Substitutions in a nanobody designed against maize PYRD

Target, the chloroplastic riboflavin biosynthesis protein PYRD of Zea mays: PRLAAGALSGRCQAQAAGDLDDAHYMRRCVELARKAAGHTSPNPMVGCVIVRDGRVVGEGFHPKAGQPHAEVFALRDAGNLAENATAYVSLEPCNHYGRTPPCTEALINAKVKEVVVGMTDPNPIVASKGIEKLQGAGISVRVGVEEALCRKLNEAYIHRMLTGKAFATLRATLSMNGIITNQIGKGADQSGGYYSQLMKEYDGVIISSDLAKMSALPLSREAGTNQPLCIIIAQGESSRLHIPSLSQEHASRAIVLADSPVTVEPAGVEVAVFRQIDLESILQLLAQRGLCSVLVDFREAGESFASLLNDFQEDKLVQKVVVEVLPFWLASDGLSNLAFGGSQSFPLKNLELRDVNGSVLLEGYV

Starting nanobody (numbered sequentially, as is the target): EVQLVESGGGLVQPGRSLTLSCAASGFTFSEYSMGWYRQAPGKQRELVAAIKKGSTLYADSVKGRFTISRDNAKNSIYLQMNSLRPEDTALYYCALQGYELTGTKWKYLDYWGQGTQVTVSS

Folding the sequences together gives this model.
């Protein structure tokens, strides 16, 4: 008997088509949220799309700390059209009062019929409170659409919320034959390049004093970007450090962490002196200063800077590794370009790769 | 002070046409969406049509028969109702619903007119 085949097939097809539509709209939410990359810290990036009768009737994103949340912008854009619509949002709507009513009340007031959530709030104290409020008001709620993408969007925020510590990424460049190199790939630091995008996404970037003396400080070339704080590690330095690419006007863009007193040129650059510099102490200081994300840019590294990264996988000091592999086979004298040091081998998780202008960019999690 | 005043309601025979008007004052008219709602006796209020910058929306029950339009010079919206049916009998409201944003704060806007009665009967 073929009695149930048609009915079951029809229901399966409809559910699968609905899932694809959901994924499409949630990916749009993530796309919108990324417009605020580099501007929302310590707040997460959030996007919202209001859909009615298969049409987008409103869109919004959280543009920066101190501004309304994505849902309010999307509801303003939709106006009367939000009634009986489906609201897609990349992060669970807030349900706590501050100076303004919570986003759950905004969605309830607009009379949306359904809310589709990418991920729940990572804060365990408030997790699911927004979802429960919406359900209590008769709004249908679905959770977990494109959850992995939504979590990756805000991995630094999640890490900070769960641990109180800044999310740290280690970046390095290798030749095809595995030699650590000081170059970055062609075009990577130009607008649209991966390096320029990284500088937009991180609150701070840690570099060696040798890099600071030899090259322009890392910056993003993306339009309208807040530049990362540049953290310069000065170990075993002479009494002076000259940063030729930094003007006195922009001295606040850098801080020097040193193991002995040092006079920095230009004047006005903050110097912090430690008895002993290690990665944990650096990350602790940066978290105390409010940084949610930090990139360690392994370039022009002397032996002292490299030693900071020995066993970087321990105690969750570093969460992510980004390696660019250049399309070169470099000459070697054997031992001159060692990989990062350490006493233990460990696997990386969730390895991903992409082509970036003739290089390969590898990313994995500790 | 936001004010919304409807007019144009009345008694009409099935199949005839009627135009409702809503005059608005007290806000920057072109920046907000506006809508027509109706409430039949014993029913909940429902959206009939909405107009926003660049787009319109209609309830399924009125598509092809009703047309919403906007005249920014007169701060007015209109509802052209053609091929009227007895089930279109209701009190029709003009409404502005939306959000006003200031810095970190937002305020829900929820303004309604008094309504104009439309009765469709032979």
């Amino acid at each position: 008997p073929r009695l149930a085949a048609g009915a079951l097939s029809g229901r399966c097809q409809a559910q699968a088509a609905g899932d694809l539509d959901d994924a499409h709209y949630m990916r749009r939410c993530v796309e919108l949220a990324r417009k605020a990359a580099g501007h929302t810290s310590p707040n997460p990036m959030v996007g919202c799309v209001i859909v009615r009768d298969g049409r987008v009737v409103g869109e919004g994103f959280h543009p920066k700390a101190g501004q309304p949340h994505a849902e309010v912008f999307a509801l303003r854009d939709a106006g009367n059209l939000a009634e009986n619509a489906t609201a897609y949002v990349s992060l669970e709507p807030c349900n706590h009062y501050g100076r303004t009513p919570p986003c759950t009340e905004a969605l309830i007031n607009a009379k949306v019929k359904e809310v589709v959530v990418g991920m729940t709030d990572p804060n365990p104290i408030v997790a699911s409170k927004g979802i429960e409020k919406l359900q209590g008001a008769g709004i249908s709620v679905r959770v977990g659409v494109e959850e992995a993408l939504c979590r990756k969007l805000n991995e630094a925020y999640i890490h900070r919320m769960l641990t109180g510590k800044a999310f740290a990424t280690l970046r390095a460049t290798l030749s095809m034959n595995g030699i650590i190199t000081n170059q970055i790939g062609k075009g990577a630091d130009q607008s649209g390049g991966y390096y320029s995008q990284l500088m937009k996404e991180y609150d701070g970037v840690i570099i060696s004093s040798d890099l600071a003396k030899m090259s322009a400080l890392p910056l993003s070339r993306e339009a309208g970007t807040n530049q990362p704080l540049c953290i310069i590690i000065a170990q075993g330095e002479s009494s002076r450090l000259h940063i030729p690419s930094l003007s006195q006007e922009h001295a606040s863009r850098a801080i020097v962490l040193a193991d002995s007193p040092v006079t920095v040129e230009p004047a006005g650059v903050e110097v912090a002196v430690f008895r002993q510099i290690d990665l944990e102490s650096i990350l602790q200081l940066l978290a105390q200063r409010g940084l949610c994300s930090v990139l360690v840019d392994f370039r022009e590294a002397g032996e002292s800077f490299a030693s900071l990264l020995n066993d970087f996988q321990e105690d969750k000091l570093v969460q992510k590794v980004v390696v660019e592999v250049l399309p070169f086979w470099l000459a070697s004298d054997g031992l001159s370009n060692l990989a990062f040091g350490g006493s233990q081998s460990f696997p990386l998780k969730n390895l991903e790769l992409r082509d970036v202008n003739g290089s390969v960019l590898l990313e994995g999690y500790v | 002070e936001v004010q919304l005043v409807e007019s144009g309601g009345g008694l009409v025979q099935p199949g005839r046409s009627l135009t409702l008007s809503c005059a608005a004052s007290g806000f920057t008219f072109s920046e907000y969406s506006m809508g027509w709602y109706r409430q039949a006796p014993g029913k909940q209020r429902e959206l009939v049509a909405a107009i926003k910058k660049g787009s319109t929306l209609y309830a399924d029950s009125v598509k092809g028969r009703f047309t919403i339009s906007r005249d920014n010079a007169k701060n007015s919206i209109y509802l052209q109702m053609n091929s009227l049916r007895p089930e279109d009998t209701a009190l029709y409201y003009c409404a502005l619903q939306g959000y006003e944003l200031t810095g970190t704060k937002w305020k829900y806007l929820d303004y309604w007119g008094q309504g104009t009665q439309v009765t469709v009967s032979s």

All structures and binding effects described here were computed rather than measured.

1. The binder substitution L101I was predicted to be strongly affinity-enhancing. The starting nanobody could not be placed reliably on the target, whereas the variant settled with Ile101, in CDR3, against target residues Pro68, Val72, Phe73 and Arg76. Leucine and isoleucine are equal in size, so the gain may have come from shape, with a branch nearer the backbone fitting this largely nonpolar patch better. The variant became the working design.

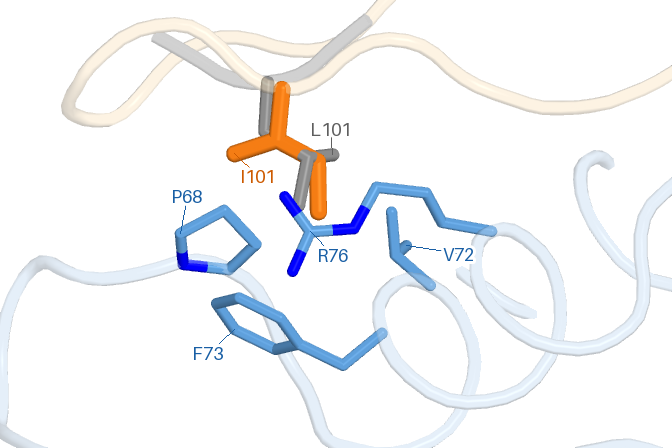
L101I with target Pro68, Val72, Phe73 and Arg76; in close-ups the old side chain is gray, the new one orange and the target's residues blue. Here and below, any dashes link polar atoms that lie close in one sampled model; a bond that most other predictions lack is treated as absent in the text.

2. The W106H variant brought neither gain nor loss in modelled binding. In CDR3, Trp106 had covered target Pro68, Val72, Thr100, Pro101 and Ala106, while the smaller histidine reached only Val72 and Thr100. Elsewhere, contacts around target Asn80 were rearranged, and binder Tyr99 lost its hydrogen bond to the backbone of target Ala106. The full breadth of the indole appeared dispensable, but the working design kept tryptophan.

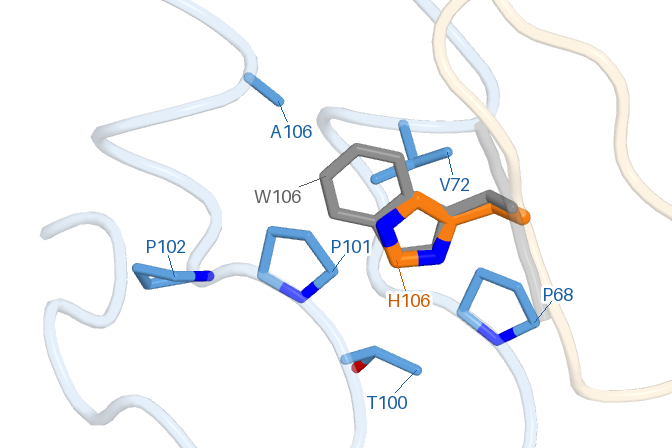
W106H with target Pro68, Val72, Thr100, Pro101 and Ala106.

3. For M34K, the prediction was far weaker binding. Met34, in CDR1, had only grazed target Asn80, yet with lysine the complex had no dependable arrangement. So slight a contact does not explain the loss. This position usually points into a nanobody's core, where a charge could disturb the fold. Methionine was retained.

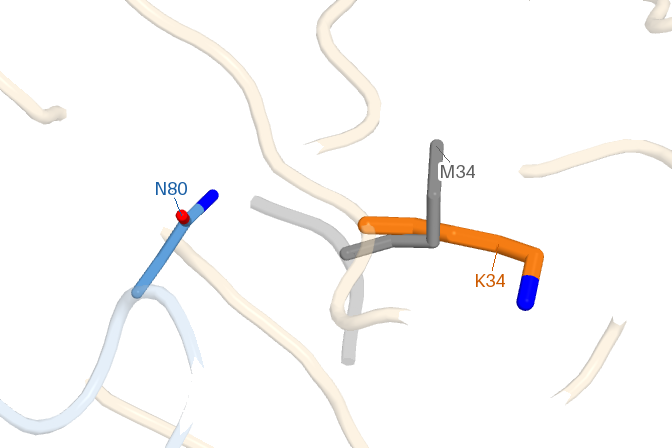
M34K with target Asn80.

4. The G35D variant was expected to bind the target far worse. Gly35, also in CDR1, had lain at the fringe of target Asn80, and aspartate left the binder without a well-defined placement. A site that had held no side chain may have lacked room for a carboxylate, or the means to solvate it. Glycine stayed.

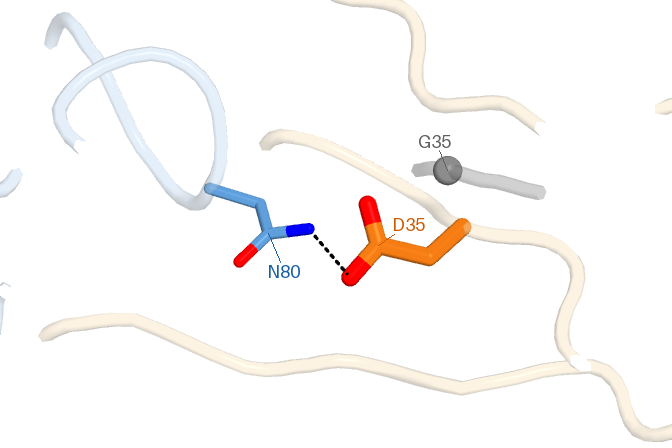
G35D with target Asn80.

5. With W106F, the binder was predicted to be on par with the working design. Phenylalanine preserved the contacts with target Pro68, Val72, Thr100 and Pro101 and gave up Ala106, while binder Tyr99 gained contact with target Val72. A single aromatic ring again seemed sufficient for this proline-rich surface, though it offered no advantage and was not adopted.

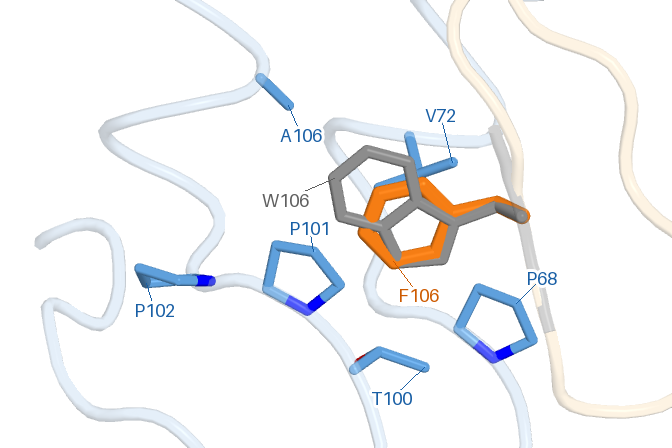
W106F with target Pro68, Val72, Thr100, Pro101 and Ala106.

6. The model suggested that M34E left affinity far lower than before. Methionine's marginal contact with target Asn80 gave way to a complex that could not be modelled with confidence. Since both charges had now fared badly here, burial of a charge seemed a likelier cause than its sign. The variant was discarded.

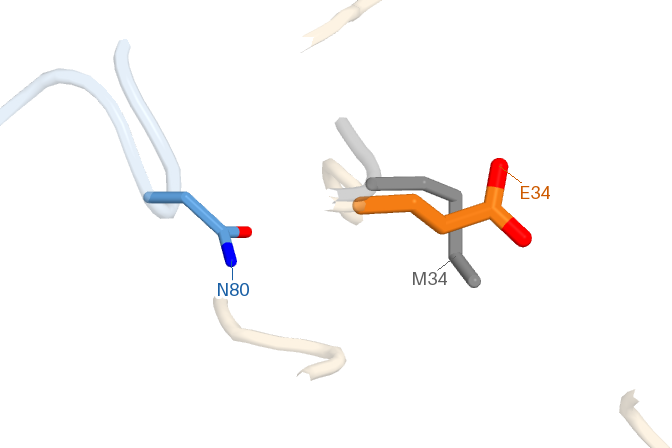
M34E with target Asn80.

7. W106Y was classed by the computation as affinity-enhancing. Like phenylalanine, tyrosine lay against target Pro68, Val72, Thr100 and Pro101 without tryptophan's reach to Ala106, but it also formed a hydrogen bond to the Pro101 backbone. Phenylalanine had been neutral, so the gain was most plausibly due to the hydroxyl, which can donate to a proline's carbonyl oxygen. Tyr106 joined Ile101 in the working design.

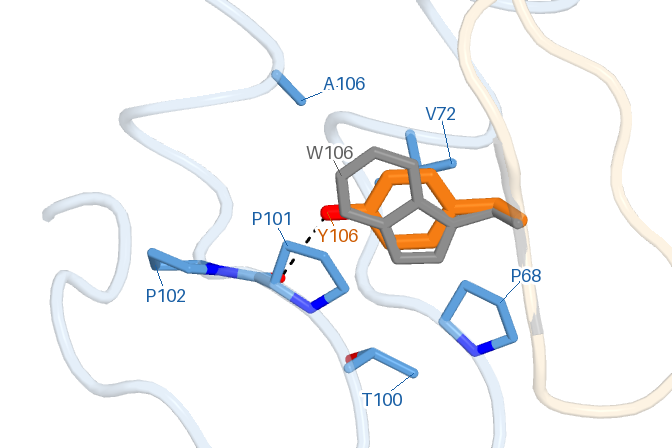
W106Y with target Pro68, Val72, Thr100, Pro101 and Ala106.

8. The I101G variant was dropped, with much poorer predicted binding. Glycine removed the side chain that had rested on target Pro68, Val72, Phe73 and Arg76, and no credible binding mode remained. Lost nonpolar surface and a more flexible CDR3 could both have contributed. Taken with leucine, the result suggested that this patch needed bulk of a particular shape.

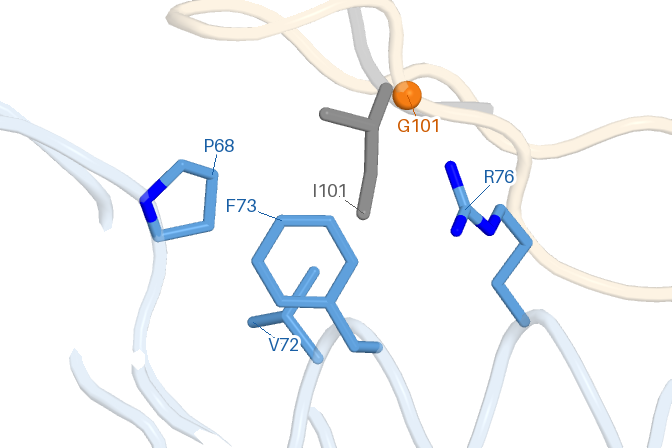
I101G with target Pro68, Val72, Phe73 and Arg76.

9. For S33E, the computed verdict was weaker binding. Ser33, in CDR1, had formed hydrogen bonds to the backbone and side chain of target Asn80. Glutamate kept both and added packing against Asn80 and Leu81, but the binder shifted. Its Leu47, Lys52 and Lys53 found new contacts, while its Ala50, Thr56 and Leu57 lost theirs with target Leu81, Arg55 and Asp53, respectively. The longer, charged side chain may have unseated CDR2 at a cost exceeding the local gain. Serine was kept.

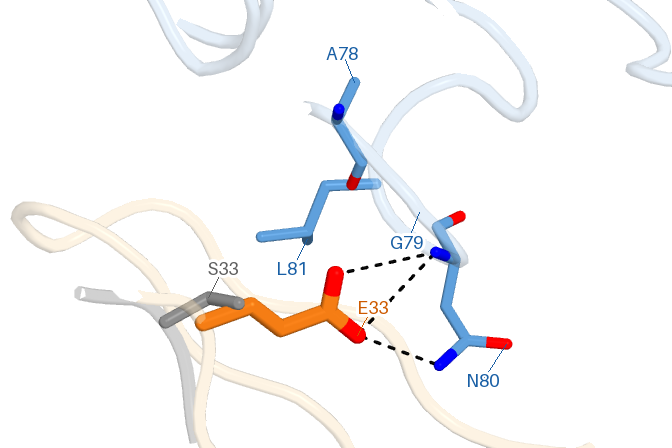
S33E with target Ala78, Gly79, Asn80 and Leu81, the old binder superimposed on the new pose.

10. The variant combining K52I and A95L was predicted to bind far worse. Lys52, in CDR2, had made a salt bridge with target Asp77 and hydrogen bonds to the backbones of Val57 and Asp77. The backbone of Ala95, in CDR3, had bonded to target Asn80. After the change, the binder's position was uncertain. Isoleucine cannot supply lysine's polar interactions, and leucine may have crowded the base of CDR3, but the effects could not be separated. Neither substitution was carried forward.

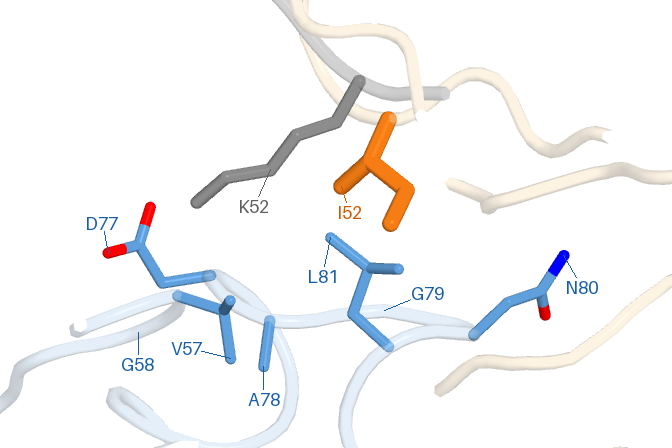
K52I with target Val57, Asp77, Ala78, Asn80 and Leu81.

11. With K52N and Q97K together, the nanobody was predicted to be a slightly better binder than the working design. Asn52 gave up the salt bridge but kept the hydrogen bonds to the target backbone at Val57 and Asp77, added another at Ala78, and touched Leu81. Binder Lys97 retained the main-chain hydrogen bonds that glutamine had made with target Asn80 and also leaned against that residue, although it brought a like charge near target Lys111. The backbone of binder Met34 gained a bond to Asn80 as well. The small gain could not be assigned to either substitution, and both entered the working design.

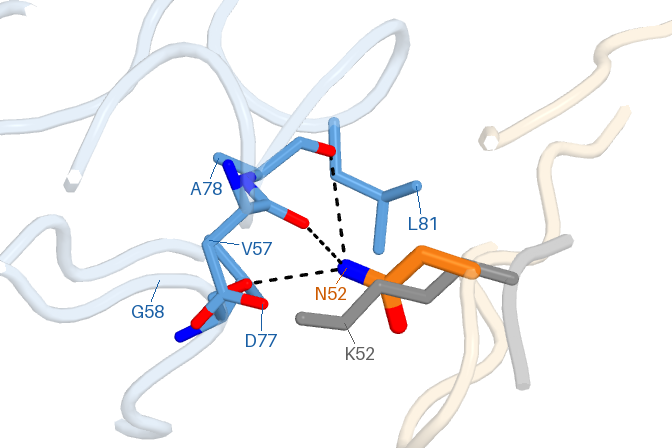
K52N with target Val57, Asp77, Ala78 and Leu81.

12. The model suggested that M34T left affinity about where it was. Threonine made the same hydrogen bond to target Asn80 as methionine, through the binder's backbone. Set beside the lysine and glutamate variants, this implied that the position could accept a smaller, somewhat polar side chain if it was uncharged. The working design kept methionine.

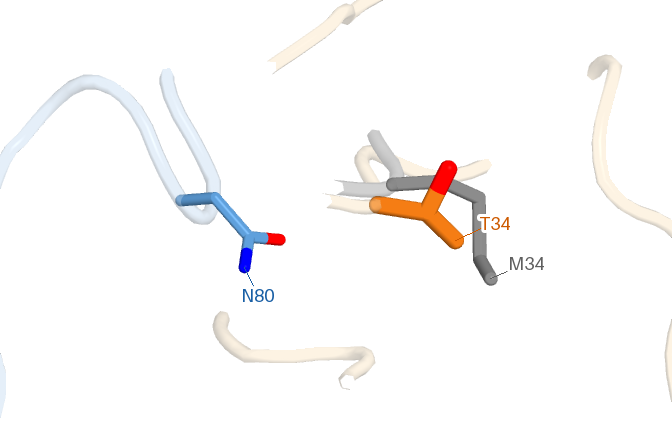
M34T with target Asn80.

13. Y99L was classed in the predictions as probably affinity-reducing. Tyr99, in CDR3, had lain across target Leu75, Arg76 and Ala106 and formed a hydrogen bond to the Ala106 backbone. Leucine kept Leu75 and Arg76 and reached Val72, while binder Tyr108 took over the Ala106 contacts. However, binder Met34, Ala95 and Lys97 each lost backbone hydrogen bonding to target Asn80. Tyrosine may therefore have helped hold the binder in register around Asn80, and it was retained.

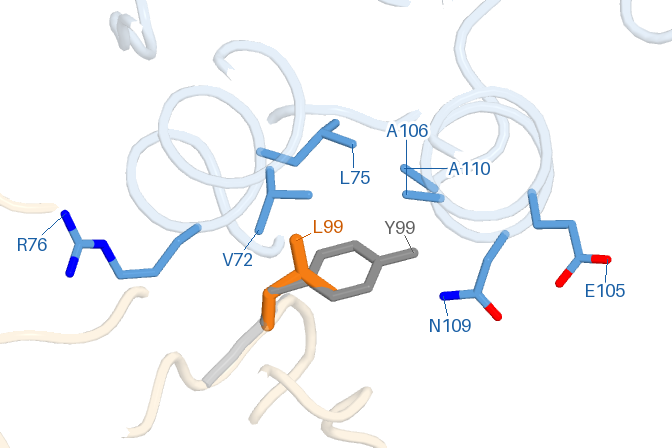
Y99L with target Val72, Leu75, Arg76 and Ala106.

14. The N52T variant was set aside, its predicted binding probably weaker. Threonine still touched target Leu81 but lost the hydrogen bonds to the backbones of Val57, Asp77 and Ala78, perhaps because it was too short to reach them. Binder Met34 and Thr56 also lost their bonds to target Asn80 and Arg55, respectively. Binder Lys97 traded its closeness to target Lys111 for a salt bridge with Glu83, which apparently did not compensate.

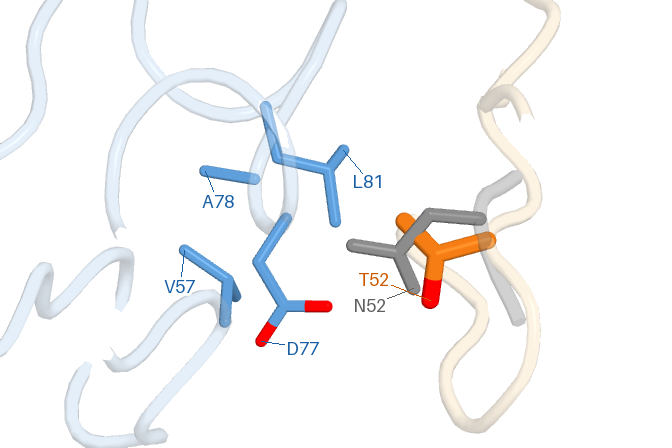
N52T with target Val57, Asp77, Ala78 and Leu81.

The best design overall was variant 11, which carried K52N, Q97K, L101I and W106Y. It had a confidently modelled interface and was predicted to bind far better than the starting nanobody.

Final sequence: EVQLVESGGGLVQPGRSLTLSCAASGFTFSEYSMGWYRQAPGKQRELVAAINKGSTLYADSVKGRFTISRDNAKNSIYLQMNSLRPEDTALYYCALKGYEITGTKYKYLDYWGQGTQVTVSS

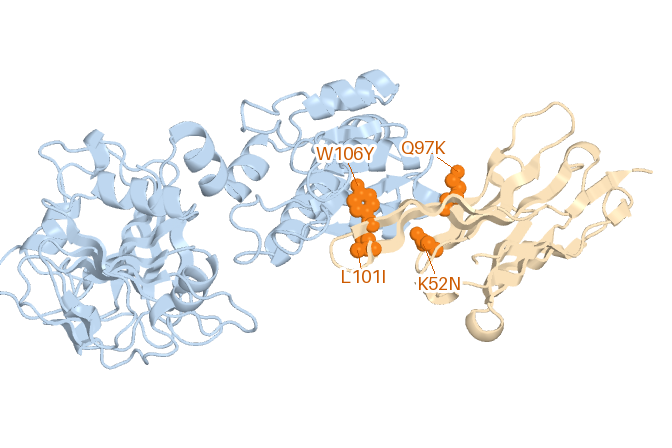
The final complex, with the target pale blue, the binder pale orange and the side chains changed by K52N, Q97K, L101I and W106Y as orange spheres.

Against this face of PYRD, the predictions favored a CDR3 that combined nonpolar fit with hydrogen bonds to the target backbone. Binder position 101 called for isoleucine against target Pro68, Val72, Phe73 and Arg76, with leucine and glycine both far behind. Position 106 accepted several aromatic rings but did best with tyrosine bonded to target Pro101. At position 99, tyrosine bonded to target Ala106 was probably preferable to leucine.

The other side of the interface was more polar and centered on target Asn80, which was held by binder Ser33, Tyr37 and the backbone at positions 34, 95 and 97. Here the predictions favored small serine over glutamate at binder position 33 and, probably, a side chain at 52 able to donate hydrogen bonds to the target backbone, as asparagine and lysine did. They weighed heavily against either charge at 34, aspartate in place of Gly35, and the pairing of isoleucine at 52 with leucine at 95.